# Editing a nanobody against a bacterial DeoR-family transcriptional regulator

Target: MAAKDRIQAIKQMVANDKKVTVSNLSGIFQVTEETIRRDLEKLEDEGFLTRTYGGAVLNTAMLTENIHFL

Starting nanobody, numbered sequentially: QVQLVESGGGSVQAGGSLRLSCAASGRTSSIDVMAWFRQAPGKERENVAVIFLRNGRTYYAESVKGRFTISRDNAKNTVYLQMNSLKPEDTAVYYCAAIIFLTGGPDKGGTETYWGQGTQVTVSS

Modelled complex:
């Protein structure tokens, strides 16, 4: 999966689940944890999430359950 | 231990459809995510579709959105990939994966991933 597609999927997962871990995302997408950390850094820079020691949490409550418009 | 068996691969002309199946056995209640990956000759393996078994949420690679659908049976032991409007670039070995999120042990996250043997999909123009 191209990096852009992976980052969009992560964005949707965080919006839905409020929290993600680096290890779970690494397993789901079969990429290194370093790659996942870079993805999360990009999303943090956009203001979408806040990185934690082992993952990330949503910065704001995104209550729209039907994000399939994306 | 989880065992996965894929089926449903084959040859089809461009524009055609195929349905892949992945039957899971063993400790299937522990599986958090089922996914389809594919690998074309000379290319890296890529994620195609993901389904979270707890809530049924799905995610797709951009190249397959609108054409492929991942789904599951009621028992959650079999996952399907419905592939419509197939293109020659979809030619690959398709692998089913089962992913278990690990929460055990102090300071331990991680995953266990189990793979099927793969099933060939060939799309001719």
């Amino acid at each position: 999966m191209a990096a852009k597609d992976r980052i969009q999927a992560i964005k949707q997962m965080v919006a839905n689940d409020k929290k993600v871990t680096v290890s779970n995302l690494s397993g789901i997408f079969q990429v290194t944890e370093e790659t996942i950390r870079r993805d999360l850094e990009k999303l943090e820079d956009e203001g979408f999430l806040t990185r934690t020691y082992g993952g990330a949490v949503l910065n704001t409550a995104m209550l729209t359950e039907n994000i399939h418009f994306l | 231990q989880v065992q996965l068996v894929e089926s449903g691969g084959g040859s089809v002309q461009a524009g055609g459809s195929l349905r892949l199946s992945c039957a899971a056995s063993g400790r299937t209640s522990s599986i958090d995510v089922m996914a389809w990956f594919r690998q074309a000759p000379g290319k890296e393996r890529e994620n195609v579709a993901v389904i979270f078994l707890r809530n049924g949420r799905t995610y797709y690679a951009e190249s397959v959105k609108g054409r492929f659908t991942i789904s599951r049976d009621n028992a959650k032991n079999t996952v399907y990939l419905q592939m419509n409007s197939l293109k020659p670039e979809d030619t690959a070995v398709y692998y089913c994966a089962a992913i278990i999120f690990l929460t055990g042990g102090p300071d331990k996250g991680g995953t266990e991933t189990y793979w099927g043997q793969g099933t060939q999909v060939t799309v001719s123009s």

All structures and binding outcomes here are computed, not measured.

## Design 1: Arg57 and Phe101

Glycine in place of the binder's Arg57, with tyrosine in place of Phe101, leaves a weaker predicted binder. In CDR2, Arg57 lies against target Asn16 and forms a salt bridge with Asp17; in CDR3, Phe101 rests on target Asn24 and Ile28. The variant has no reliable placement, and either the missing charge or the added hydroxyl could be responsible. The starting design remains the running best.

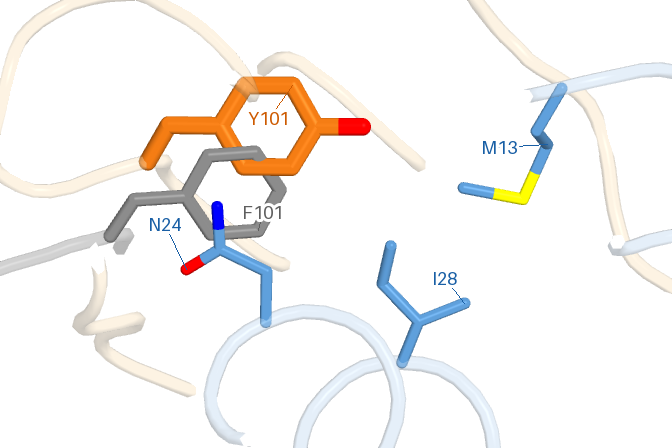
Tyrosine (orange) in place of Phe101 (gray), with target Met13, Asn24 and Ile28 (blue). Here and below, any dashes link polar atoms that lie close in one sampled model; the description keeps to bonds found in a majority of the models.

## Design 2: Tyr59 and Phe101

The computed binding call for phenylalanine in place of Tyr59 and leucine in place of Phe101 is a loss. Tyr59, in CDR2, covers target Ala9, Gln12 and Met13 and hydrogen-bonds to Asn16. The edits remove its hydroxyl and the ring over target Ile28, and the binding mode becomes uncertain.

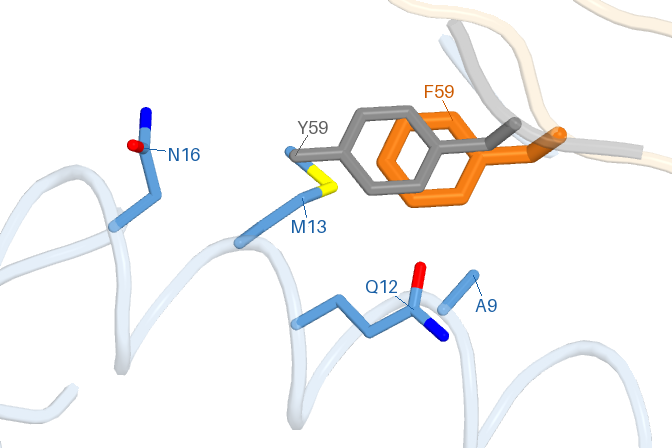
Phenylalanine in place of Tyr59, with target Ala9, Gln12, Met13 and Asn16.

## Design 3: Phe52 and Phe101

Tryptophan in place of Phe52, with threonine in place of Phe101, is predicted to be unfavorable. Phe52, in CDR2, contacts target Met13 and shares Ile28 with Phe101. No dependable complex emerges: tryptophan may crowd this nonpolar patch, or threonine may leave it uncovered.

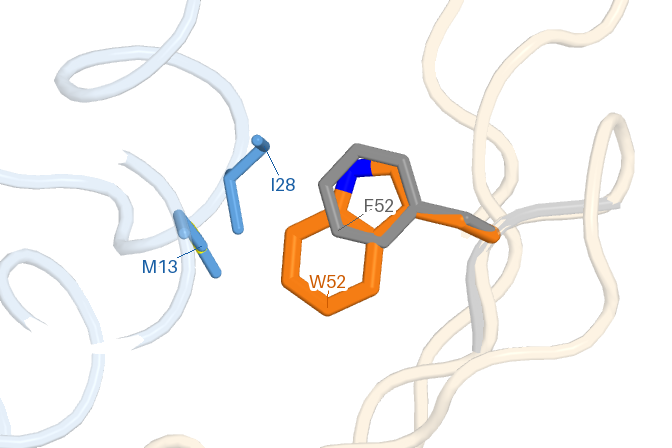
Tryptophan in place of Phe52, laid onto the earlier pose, with target Met13 and Ile28.

## Design 4: Phe101 and Gly110

Glycine in place of Phe101 and glutamine in place of Gly110 leave the binder weaker in the prediction. One edit strips the ring from target Asn24 and Ile28; the other adds bulk where CDR3's backbone hydrogen-bonds to target Ser23. Either might explain why the pose is unresolved.

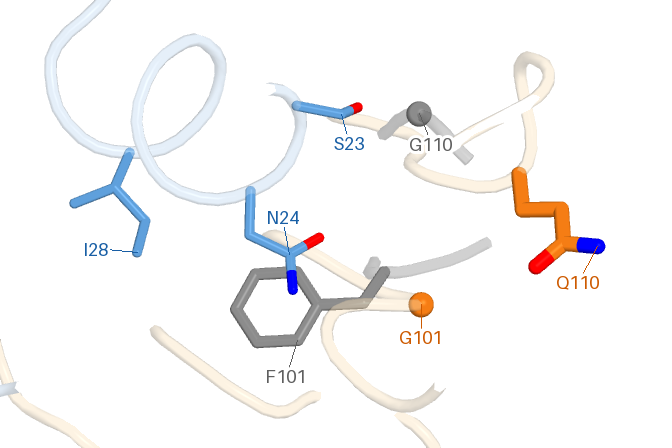
Glycine in place of Phe101 and glutamine in place of Gly110, with target Ser23, Asn24 and Ile28.

## Design 5: Asn55

The predicted call for aspartate in place of Asn55 is a loss. This CDR2 residue only brushes target Asp17, and the variant cannot be placed with confidence. Repulsion between the carboxylates is plausible in this setting, though unproven.

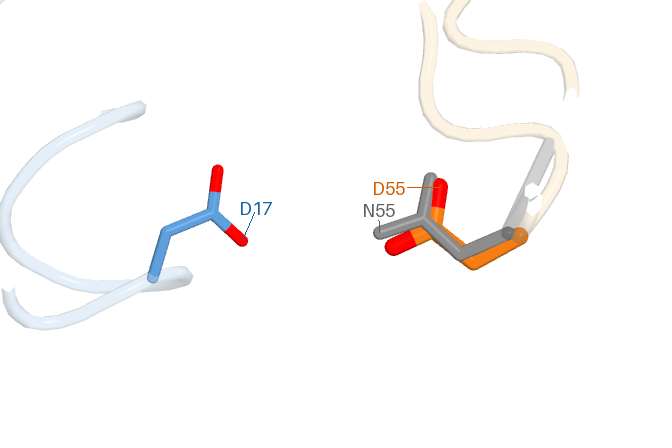
Aspartate in place of Asn55, laid onto the earlier pose, with target Asp17.

## Design 6: Val50 and Gly109

Isoleucine in place of Val50, with serine in place of Gly109, is computed to be favorable. Valine in CDR2 contacts target Ile28, whereas the longer isoleucine also reaches Phe29. Ser109 gives up glycine's faint contact with target Ser23. Elsewhere, framework Glu46 and Asn47 gain hydrogen bonds to the backbone of target Met1. Fuller nonpolar packing is a reasonable explanation, although neither edit is isolated. Both enter the running best.

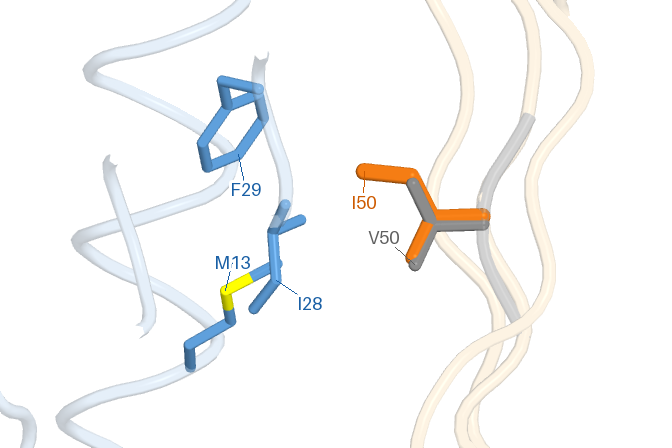
Isoleucine in place of Val50, with target Met13, Ile28 and Phe29.

## Design 7: Asn55

Aspartate in place of Asn55, now on the new running best, leaves a much weaker predicted binder. Asn55 still skirts target Asp17, and the variant again lacks a convincing pose. The improved interface does not, by itself, accommodate the added charge.

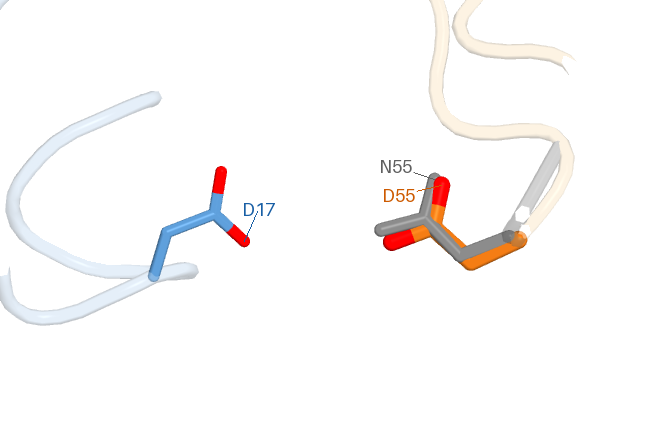
Aspartate in place of Asn55, overlaid on the earlier pose, beside target Asp17.

## Design 8: Ile50 and Tyr59

The modelled call for valine in place of Ile50 and phenylalanine in place of Tyr59 is a large loss. The edits remove the methyl group that extends toward target Phe29 and the hydroxyl suited to bonding with Asn16. With no trustworthy structure, their effects cannot be separated.

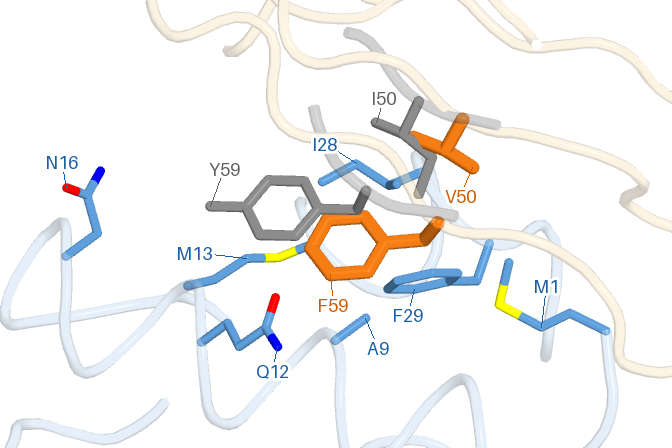
Valine in place of Ile50 and phenylalanine in place of Tyr59, with target residues including Met13, Asn16, Ile28 and Phe29.

## Design 9: Tyr59

Valine in place of Tyr59 is predicted to be strongly unfavorable. No clear binding mode survives, and this time a single edit is responsible. A short, branched side chain probably cannot span target Ala9, Gln12 and Met13, and it offers Asn16 no polar partner.

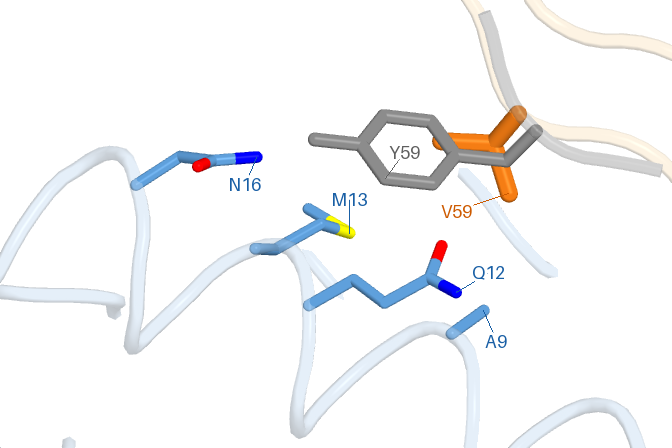
Valine in place of Tyr59, with target Ala9, Gln12, Met13 and Asn16.

## Design 10: Thr111 and Thr113

Tryptophan in place of Thr111 and valine in place of Thr113 leave the binder far weaker in the model. In CDR3, Thr111 sits against target Gly27, and Thr113 hydrogen-bonds to Gln30. Tryptophan may be too large for so close an approach to the helix, while valine lacks threonine's hydroxyl. The resulting pose is unreliable.

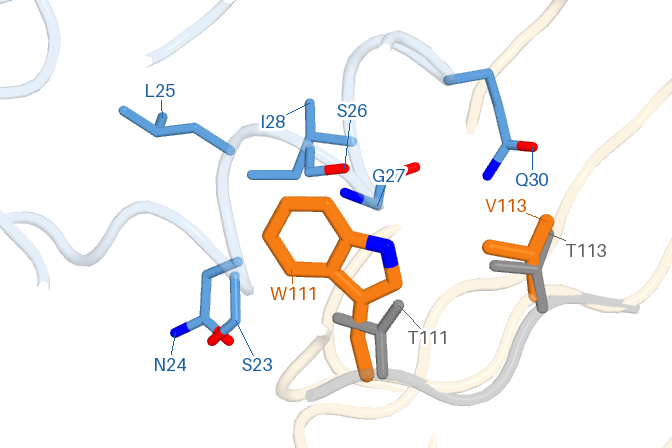
Tryptophan in place of Thr111 and valine in place of Thr113, laid onto the earlier pose, with target residues including Gly27 and Gln30.

## Design 11: Phe101 and Gly110

The computed call for histidine in place of Phe101 and lysine in place of Gly110 is a large loss. Histidine offers target Ile28 a more polar ring, and lysine adds length and charge where glycine grazes target Ser23 and Asn24. Either could explain the absence of a settled complex.

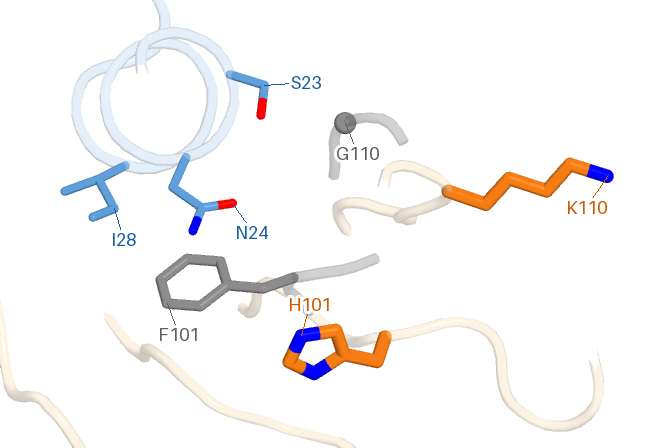
Histidine in place of Phe101 and lysine in place of Gly110, laid onto the earlier pose, with target Ser23, Asn24 and Ile28.

## Design 12: Gly105

Proline in place of Gly105 is predicted to be favorable. Neither residue makes a consistent contact with the target, so contacts do not explain the gain. Proline restricts the backbone and may hold CDR3 nearer its bound shape. It joins the running best.

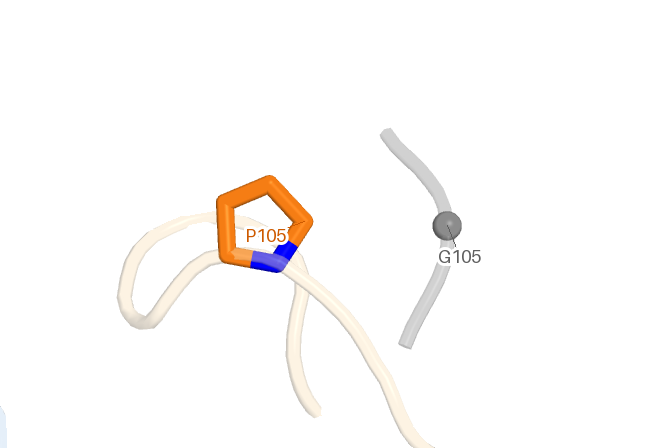
Proline in place of Gly105, with the old binder laid onto the new pose and no target residue close enough to draw.

## Design 13: Ile50

Glutamine in place of Ile50 leaves a far weaker predicted binder. Isoleucine nestles against target Ile28 and Phe29, whereas the variant has no secure placement. Burying an amide against these nonpolar side chains would probably cost its hydrogen bonds to water without replacing them.

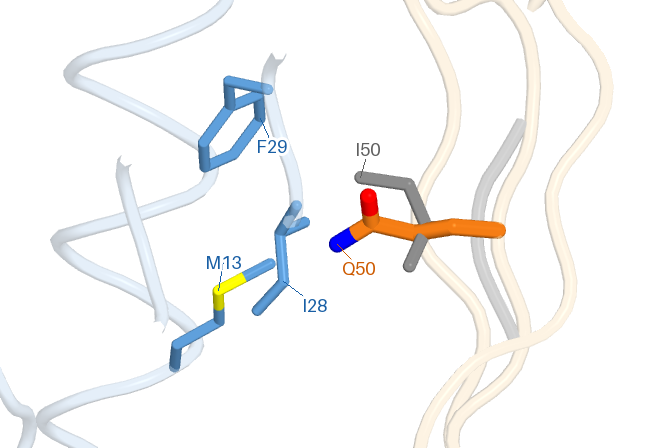
Glutamine in place of Ile50, laid onto the earlier pose, with target Met13, Ile28 and Phe29.

## Design 14: Gly110

The predicted call for alanine in place of Gly110 is a loss. Glycine only skims target Ser23 and Asn24, while alanine makes a backbone hydrogen bond to Ser23, so the contacts do not account for the decline. The loop may need glycine's conformational freedom.

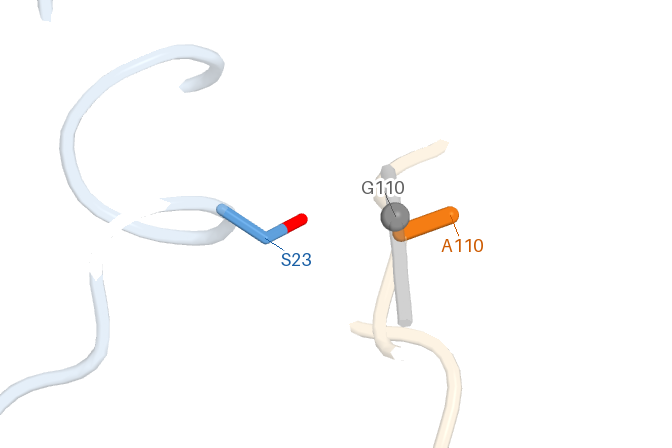
Alanine in place of Gly110, with target Ser23.

## Design 15: Asn55 and Tyr59

Serine in place of Asn55, with histidine in place of Tyr59, is computed to be strongly unfavorable. Asn55 is marginal to target Asp17, whereas Tyr59 lies along Gln12 and Met13 and bonds to Asn16. The smaller ring is thus the likelier suspect, but the edits are paired and the pose is doubtful.

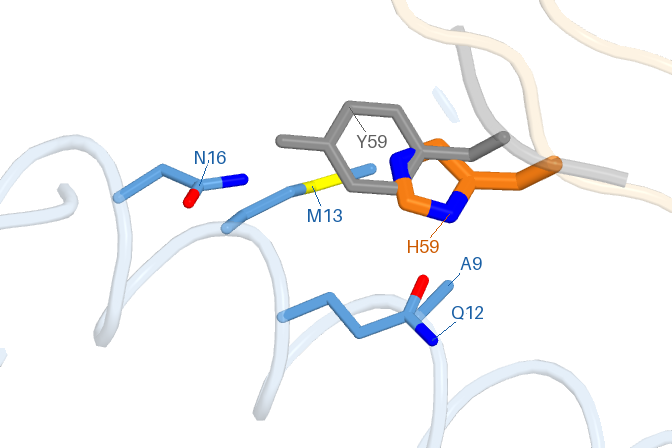
Histidine in place of Tyr59, with target Ala9, Gln12, Met13 and Asn16.

## Design 16: Ser109 and Gly110

Tyrosine in place of Ser109 and asparagine in place of Gly110 leave the binder much weaker in the prediction. Both original residues pass lightly over target Ser23, and the bulkier pair yields no credible complex. This fits a preference for glycine at 110 without clearing the tyrosine.

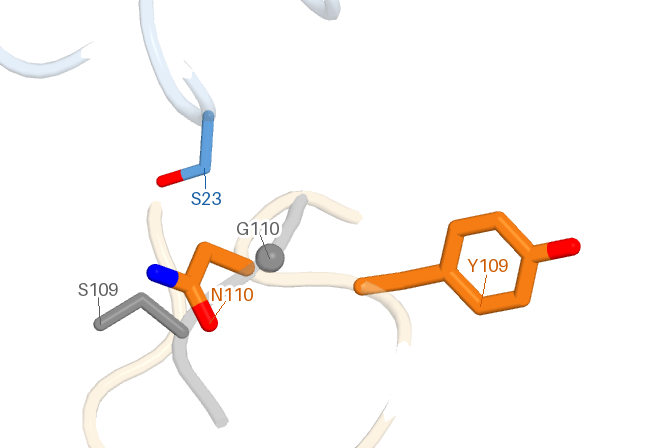
Tyrosine in place of Ser109 and asparagine in place of Gly110, laid onto the earlier pose, with target Ser23.

## Design 17: Arg57 and Ser109

The modelled call for tyrosine in place of Arg57 and glutamine in place of Ser109 is essentially no change. Tyrosine keeps arginine's packing against target Asn16 but not its hydrogen bond, and glutamine, like serine, just reaches target Ser23. Both positions appear to have some latitude, unless the effects cancel. Neither edit is kept.

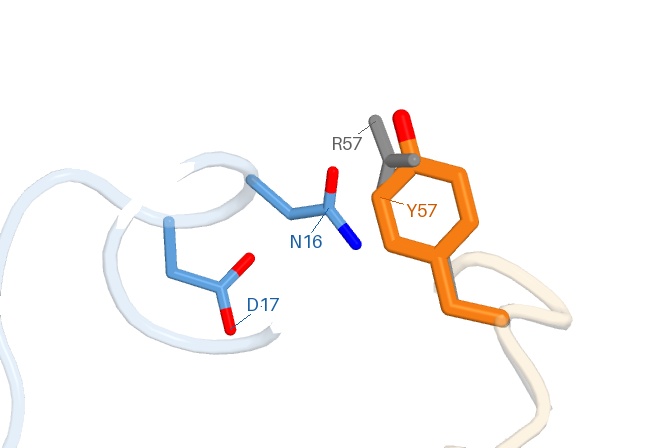
Tyrosine in place of Arg57, with target Asn16 and Asp17.

## Design 18: Asn55 and Glu112

Aspartate in place of Asn55, with isoleucine in place of Glu112, is predicted to be strongly favorable. Position 55 shifts its slight contact from target Asp17 to Asn16, and CDR3 position 112 has no persistent target contact before or after. Binder Tyr59 even loses its hydrogen bond to Asn16, so contacts do not explain the gain.

Removing glutamate offsets the added negative charge, and isoleucine may stabilize the loop. However, Ile112 is never tested alone, and Pro105 is absent from the designs in which Asp55 fares poorly, so credit cannot be assigned. Both edits are kept.

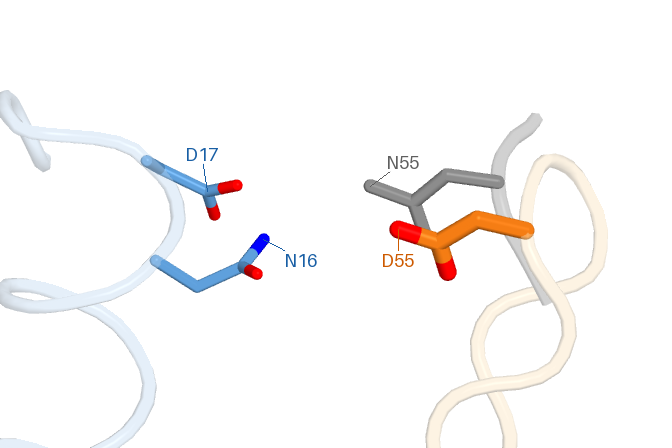
Aspartate in place of Asn55, with target Asn16 and Asp17.

## The resulting nanobody

Design 18 is the best overall, carrying Ile50, Asp55, Pro105, Ser109 and Ile112. Its interface is modelled with confidence, and its predicted binding is far better than that of the starting design.

Final sequence: QVQLVESGGGSVQAGGSLRLSCAASGRTSSIDVMAWFRQAPGKERENVAIIFLRDGRTYYAESVKGRFTISRDNAKNTVYLQMNSLKPEDTAVYYCAAIIFLTGPPDKSGTITYWGQGTQVTVSS

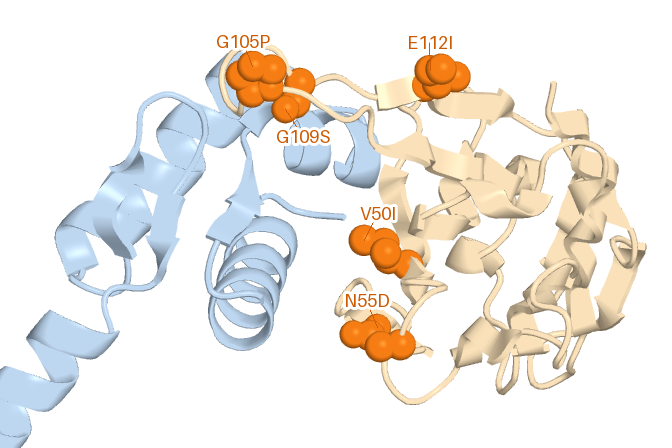
The final complex, with the target pale blue, the binder pale orange and side chains that differ from the start as orange spheres.

## What this target wants

The predictions favor a nonpolar center around target Met13, Ile28 and Phe29, supplied by binder Val33, Phe37, Ile50, Phe52 and Phe101. Position 50 suits isoleucine and rejects glutamine. Every design replacing Phe52 or Phe101 fares worse, though always alongside another edit.

Beside this center, the models favor tyrosine at 59 across target Ala9, Gln12 and Met13, although its hydrogen bond appears dispensable. Position 57 takes a large side chain against target Asn16, with arginine also pairing with Asp17. Binder Ile99 and Thr111 cover target Gly27, Thr113 and Trp115 engage Gln30, and framework Glu46 and Asn47 hold the backbone of Met1.

In CDR3, the predictions favor proline at 105 and glycine at 110. They argue against shrinking Tyr59, enlarging Gly110 and putting polar groups in the nonpolar center. Aspartate at 55 is favored only in the company of Pro105 and Ile112, so residues without steady target contact deserve attention too.